Designing a nanobody against Ferredoxin-2

The target was Ferredoxin-2, a small iron–sulfur protein. The site was a surface formed mainly by loops and a short stretch of helix, where valines, cysteines and proline lay among acidic residues.

Target sequence: MTYVVTDNCIACKYTDCVEVCPVDCFYEGENTLVIHPDECIDCGVCEPECPADAIRPDTEPGMEDWVEFNRTYASQWPVITIKKDPMPDHKKYDGETGKREKYFSPNPGTGD

Starting nanobody: EVQLVESGGGLVQAGGSLRLFCAASGFTFINILAAWLRQAPGKRREWVALILLDGSLLYADSVKDRFTISRDNAKNTVSLQMNSLKPEDTAIYFCARKSPGRGSLWGQGTQVTVSS

Predicted structure:
Amino acid sequence: MTYVVTDNCIACKYTDCVEVCPVDCFYEGENTLVIHPDECIDCGVCEPECPADAIRPDTEPGMEDWVEFNRTYASQWPVITIKKDPMPDHKKYDGETGKREKYFSPNPGTGD
Amino acid sequence: EVQLVESGGGLVQAGGSLRLFCAASGFTFINILAAWLRQAPGKRREWVALILLDGSLLYADSVKDRFTISRDNAKNTVSLQMNSLKPEDTAIYFCARKSPGRGSLWGQGTQVTVSS
Repeated sequence: MTYVVTDNCIACKYTDCVEVCPVDCFYEGENTLVIHPDECIDCGVCEPECPADAIRPDTEPGMEDWVEFNRTYASQWPVITIKKDPMPDHKKYDGETGKREKYFSPNPGTGD
Repeated sequence: EVQLVESGGGLVQAGGSLRLFCAASGFTFINILAAWLRQAPGKRREWVALILLDGSLLYADSVKDRFTISRDNAKNTVSLQMNSLKPEDTAIYFCARKSPGRGSLWGQGTQVTVSS
């Protein structure tokens, strides 16, 4: 069981969540974050920290595709352990739906 | 140098008690998230107990009402009181902390073995 980062993070990347993860299992893309599903300890303390409500438990219905999305990029992107500034235009994209198909970048972020 | 050192592990009979200690050097446990984690052979690492930034305590369902996490700021330690121990509690127990603006830090772990 794991938590996963979902659509609401894309183009916002608030990163508040990384500050509370005791196992540092967040990985940084160019415009979103992912959780490594095999490193996550399922404690859930990151979920309330996200201003965009982007972090969900994998037990929520319909999360199977998001689990694989997180796994795919967690193996490719650098670890992020320290909060950064959000994306420059985060206010424009906060709350928009369907961002994975519109805006998602597969490119890695800079990480720590 | 910043480090965490766990102690207090050992062999105990089912139903018994142990108290684990986590000593910090190079930082204090004030205004940080502190955690006890454990990993049994062949199993995923799992959370046991947390002290959140606001001081709230959380416990995994499997240990609730049996384990108590606490912090002693004067001694700069975090401890885990483990009562009513079961063979399923057998694991290496790790202390961890997460500070704002820093990565997580782990101890080397202490072995707890609960015999039936």

Residues are numbered sequentially along each chain, not by an antibody scheme. Every structure and outcome below was computed, not measured, with effects judged by comparing predicted interfaces.

In the starting model, the binder's Leu33 lay against the target's Val20 and Pro22, and its Leu52 against Val45. From CDR3, Lys98 formed a salt bridge with the target's Asp24, Gly101 hydrogen-bonded to Glu19, and Ser104 engaged Pro22 and Asp24. The framework also took part: Arg44 bonded to the backbone of the target's Pro37 and Cys40, while Arg45, Trp47 and Trp106 covered Ile41, Cys43 and Val23.

Each variant was built on the best design so far, called the incumbent, and compared with it. All changes were made in the binder.

1. G103D was assessed, and the variant was predicted to underperform the incumbent by a wide margin. Gly103, in CDR3, had only grazed the target's Asp24 and Thr81. The aspartate gained a hydrogen bond to Thr81 but brought a negative charge close to Asp24 and Asp112. Repulsion probably outweighed the new bond, and the change was dropped.

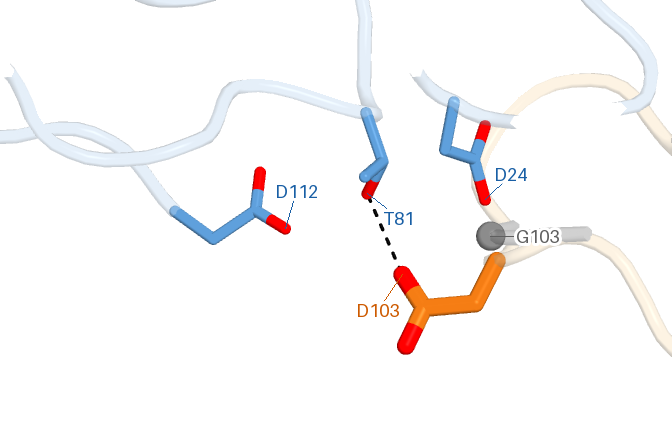
G103D near the target's Asp24, Thr81 and Asp112, with the old side chain in gray, the new one in orange and target residues in blue. Each close-up shows one of several predicted models, with close polar atoms joined by dashes; a bond that most other predictions lack is treated as absent in the text.

2. L53R appeared to have essentially no effect on predicted binding. Leu53, in CDR2, made only faint contact with the target's Val20, and arginine found no stable partner. A positive charge can suit an acidic target, but here little seemed to be lost or gained. The starting design remained the incumbent.

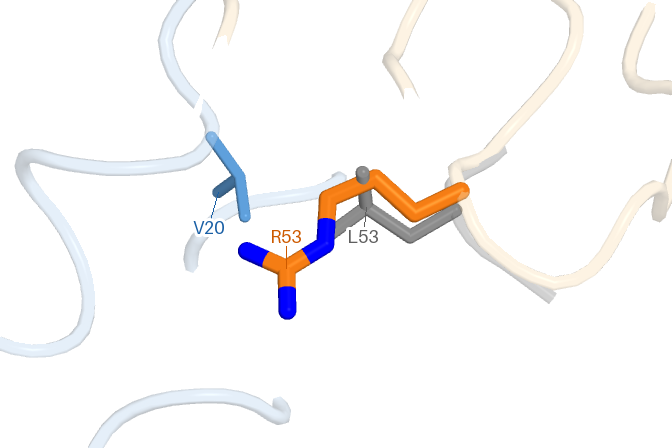
L53R beside the target's Val20.

3. For L53Y, the predicted effect on binding was favorable. Where leucine had hardly reached the target, tyrosine rested against Val20 and hydrogen-bonded to the backbone of Glu19. A broad ring ending in a hydroxyl can cover a nonpolar side chain and satisfy a nearby polar group, which plausibly explained the gain. This variant became the incumbent.

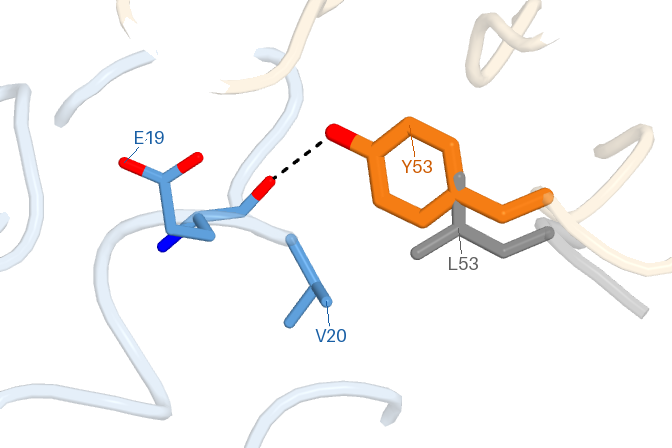
L53Y with the target's Glu19 and Val20.

4. With G101Y+S104K, the binder was predicted to fall far short of the incumbent. In CDR3, Gly101 had bonded to the target's Glu19 through its backbone, while Ser104 had nestled against Pro22 and bonded to both Pro22 and Asp24. The variant could not be placed reliably on the target. Larger side chains may have crowded this close approach, but neither change could be blamed alone, and neither was kept.

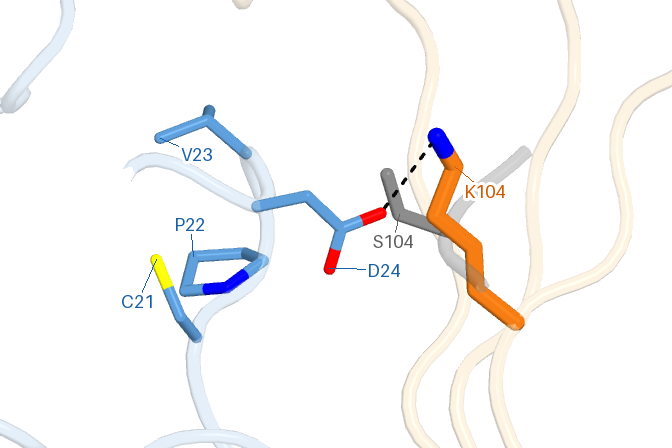
S104K beside the target's Cys21, Pro22, Val23 and Asp24.

5. L50V+P100Y appeared to impair predicted binding severely. Leu50, in CDR2, had leaned on the target's Cys43, and Pro100, in CDR3, had just brushed Glu19. No trustworthy binding arrangement emerged. Valine may have been too short to reach Cys43, or replacing the rigid proline may have reshaped CDR3. Both changes were discarded.

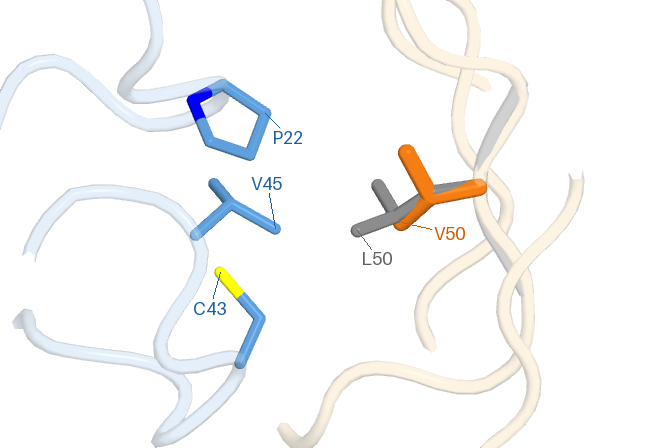
L50V, with the variant laid onto the earlier design's pose, near the target's Pro22, Cys43 and Val45.

6. The computed effect of Y53H was unfavorable. Histidine still lay against the target's Val20 but lacked tyrosine's hydrogen bond to the Glu19 backbone, and the binder's Leu50 lost contact with Cys43. The shorter ring probably could not span both partners, which suggested that tyrosine's reach mattered as well as its aromatic face. Tyr53 stayed.

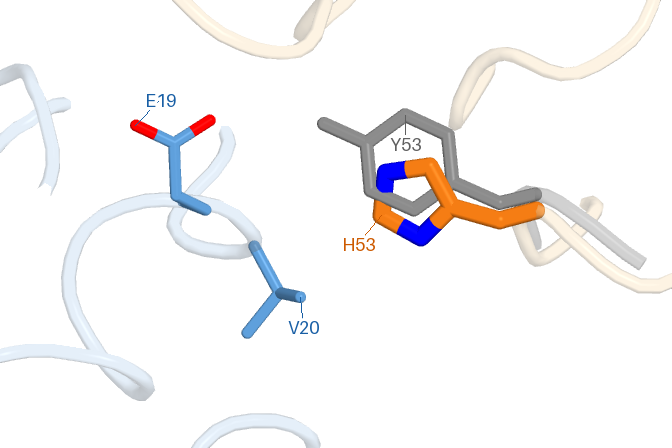
Y53H with the target's Glu19 and Val20.

7. S104R was assessed next and was predicted to perform far below the incumbent. Serine's close contacts with the target's Pro22 and Asp24 gave way to a model with no dependable placement. Arginine might have been expected to pair with Asp24, but the position probably had too little room for it. This single change showed that a long side chain at 104 was enough to unsettle the prediction, and it was rejected.

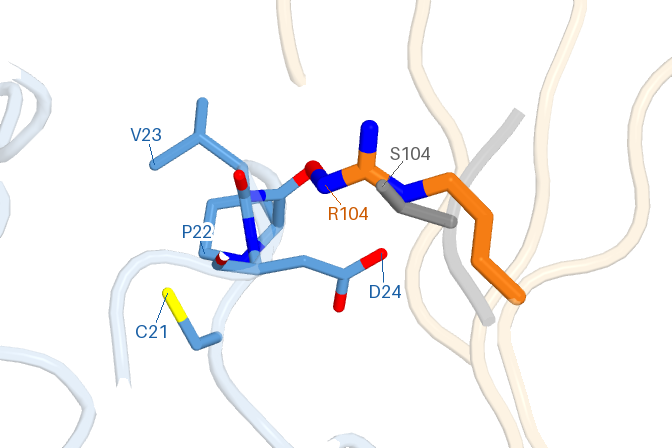
S104R beside the target's Cys21, Pro22, Val23 and Asp24.

8. G103K+S104D appeared to weaken predicted binding greatly. The pair replaced a glycine that skimmed the target's Asp24 and Thr81 and a serine bonded to Pro22 and Asp24, and the complex again became uncertain. Asp104 would have faced the like charge of Asp24, and Lys103 may have been too bulky, although their effects could not be separated. The incumbent stood.

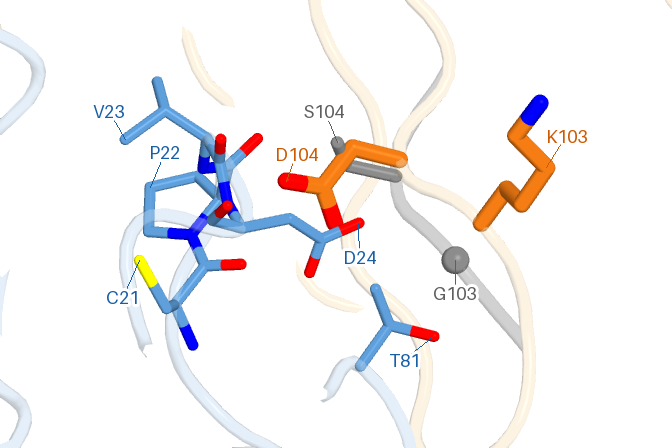
G103K+S104D, with the variant laid onto the earlier design's pose, near the target's Cys21, Pro22, Val23, Asp24 and Thr81.

9. For P100R+G103P, the modelled effect was favorable. Both CDR3 positions had previously been at the margin of contact. Arg100 now ran along the target's Glu19 and formed a salt bridge with it, while Pro103 settled against Thr81. The binder's Tyr53 also gained packing against Glu19, although Gly101 lost its bond there. Charge pairing, added packing and a stiffer loop could each have contributed. Both changes passed into the new incumbent.

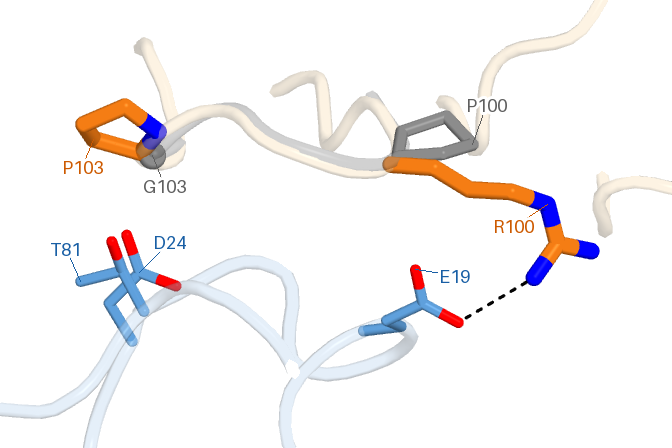
P100R+G103P with the target's Glu19, Asp24 and Thr81.

10. With L58V+P103V, the binder was predicted to do much worse than the incumbent. It adopted a different pose, in which Val103 met the target's Asp38 instead of Thr81. In CDR2, Leu58 had lightly touched Val45, whereas Val58 held no consistent contact. Losing proline's constraint on CDR3 may have allowed the shift, but the shorter residue at 58 could not be excluded as a cause. Neither change was retained.

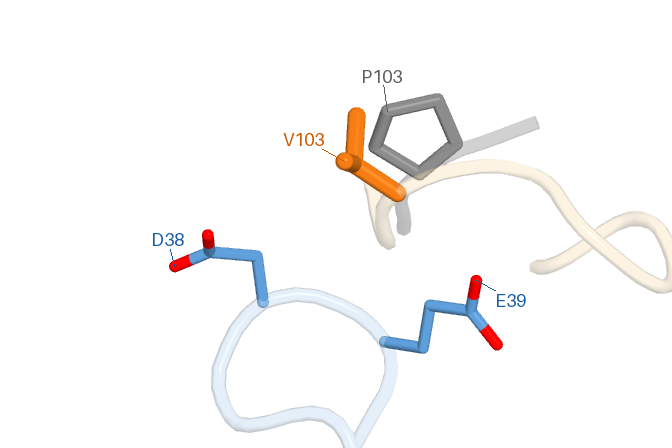
P103V, with the old binder laid onto the new pose, near the target's Asp38 and Glu39.

11. G101Y+P103I appeared to damage predicted binding heavily. Gly101 had sat at the edge of the target's Glu19 and Ile82, and Pro103 against Thr81, but the variant had no convincing pose. Exchanging glycine and proline for bulky residues probably disturbed the shape of CDR3. Tyr101 had also featured in variant 4, though it was never tested alone. The incumbent was unchanged.

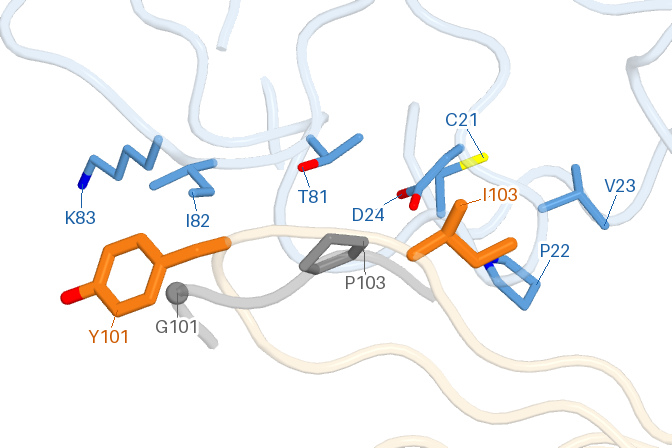
G101Y+P103I, with the variant laid onto the earlier design's pose, near the target's Cys21 to Asp24 and Thr81 to Lys83.

12. The predicted effect of S104G was neutral. Glycine kept the backbone hydrogen bond to the target's Asp24 but gave up serine's other contacts with Pro22 and Asp24. Elsewhere, the binder's Gly101 regained its bond to Glu19 and Arg45 shifted from Ile41 to Val23, while Arg100 lost its salt bridge and Pro103 left Thr81. The serine side chain thus seemed dispensable, but with no gain the change was not adopted.

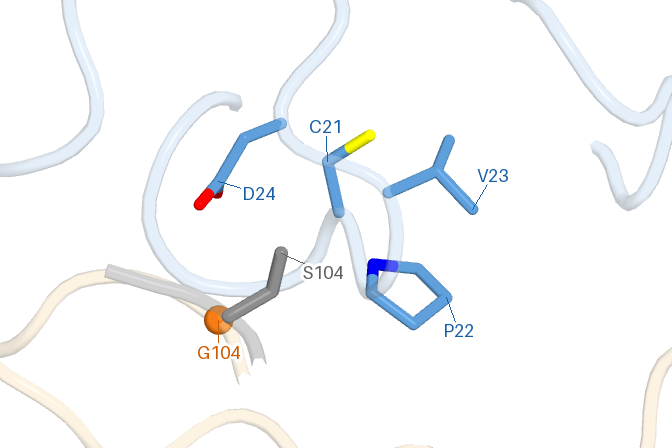
S104G beside the target's Cys21, Pro22, Val23 and Asp24.

13. Y53P+S104T was assessed, and the binder was predicted to trail the incumbent badly. Threonine preserved serine's contacts and added a bond to the backbone of the target's Cys21. Proline, however, gave up tyrosine's hold on Glu19 and Val20. Among other shifts, the binder's Leu33, Arg45 and Trp47 lost contacts with Pro22, Ile41 and Asp42, respectively. The losses made Pro53 the likelier cause, without clearing Thr104, and both were dropped.

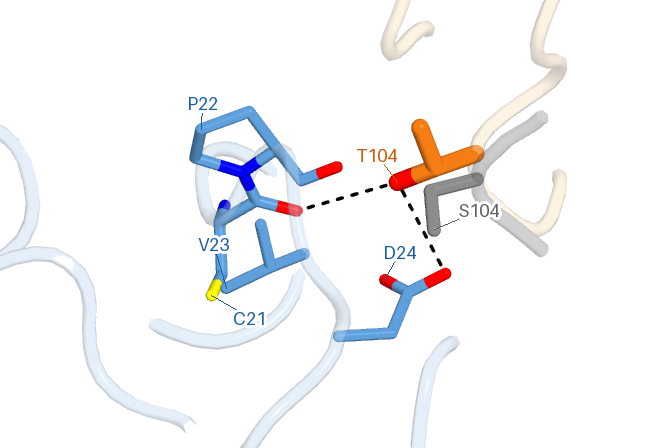
S104T beside the target's Cys21, Pro22, Val23 and Asp24.

14. G101L+S104W appeared to reduce predicted binding sharply. Gly101 had lain just by the target's Glu19 and Ile82, and Ser104 tight against Pro22 and Asp24. With leucine and tryptophan in their places, the binder's position could not be established. Crowding was again a reasonable inference, though either residue might have caused it. The pair was set aside.

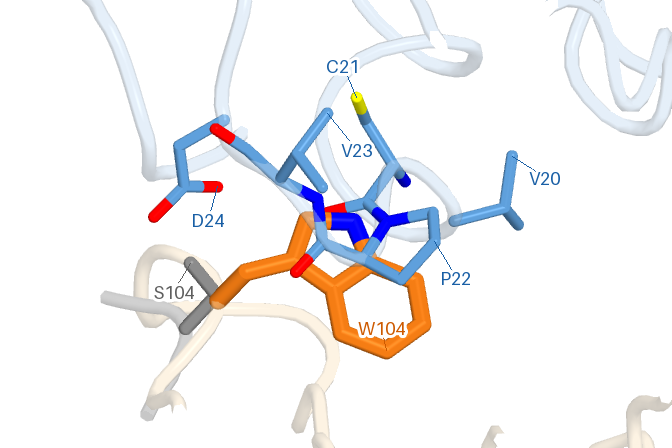
S104W, with the variant laid onto the earlier design's pose, near the target's Val20 to Asp24.

15. For I32D+S104G, the computed effect was favorable. Gly104 again kept only the backbone bond to the target's Asp24. The binder's Arg45 gained contact with Val23 and a bond to the Glu39 backbone, and Gly101 bonded to Glu19, while Arg100 let go of Glu19 and Lys98 of Cys21. Since S104G alone had been neutral, the gain pointed to I32D, at least alongside Gly104. Yet position 32, in CDR1, had no lasting target contact before or after, so its contacts did not explain the result. This variant became the incumbent.

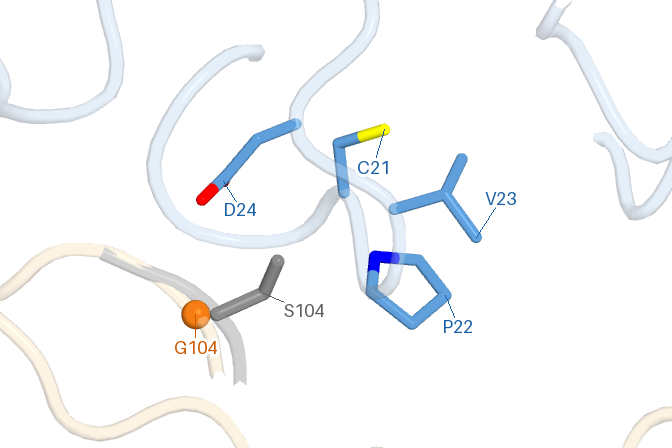
S104G beside the target's Cys21, Pro22, Val23 and Asp24.

16. With R100P+P103G, which restored the starting residues at both positions, the binder was predicted to underperform the incumbent. Position 100 only grazed the target's Glu19 with either residue. Gly103 lost proline's packing against Thr81, while the binder's Leu50 gained contact with Pro22. Because the Arg100 salt bridge was already absent, the result hinted that Pro103 was the more useful of the pair, though this was not isolated. Arg100 and Pro103 stayed.

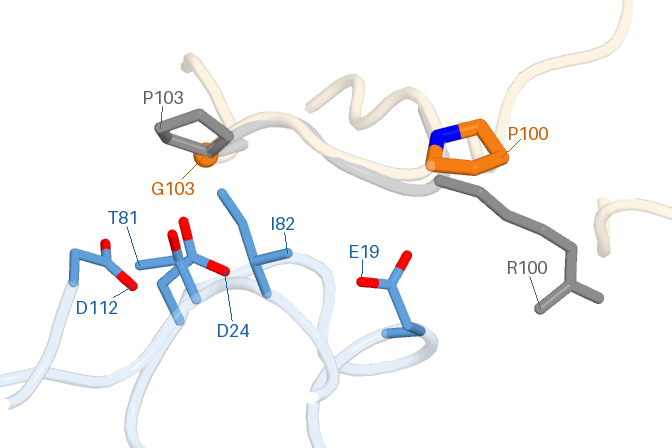
R100P+P103G with the target's Glu19, Asp24, Thr81, Ile82 and Asp112.

The best design overall was variant 15, carrying I32D+L53Y+P100R+G103P+S104G. Its interface was modelled with confidence, and it was predicted to bind far better than the starting design.

Final nanobody: EVQLVESGGGLVQAGGSLRLFCAASGFTFINDLAAWLRQAPGKRREWVALILYDGSLLYADSVKDRFTISRDNAKNTVSLQMNSLKPEDTAIYFCARKSRGRPGLWGQGTQVTVSS

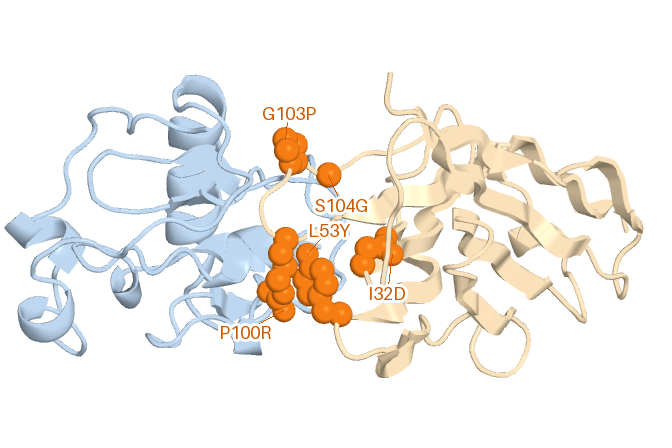
The final complex, with the target in pale blue, the binder in pale orange and the side chains that differ from the start as orange spheres.

The predictions favored a binder that covered the target's nonpolar patches and bonded to its exposed backbone. The binder's Leu33, Ala35, Ala96 and Trp106 covered the stretch from Val20 to Val23, while Arg45, Trp47, Leu50 and Leu52 covered Ile41, Cys43 and Val45. Arg44 and Arg45 supplied backbone hydrogen bonds, and Lys98 paired with Asp24. Most of these residues were never varied, so their roles rested on modelled contacts alone.

Among the positions tested, the predictions favored tyrosine at 53, long enough to meet both Val20 and the Glu19 backbone. In CDR3 they favored compact residues: glycine at 101, proline at 103 together with Arg100, and glycine or serine at 104. Asp32 was favored alongside Gly104 for no evident reason. They argued against a negative charge at 103 near the target's Asp24 and Asp112, against histidine at 53 and arginine at 104, and, from paired changes only, against proline at 53 and bulky residues at 101 or 103.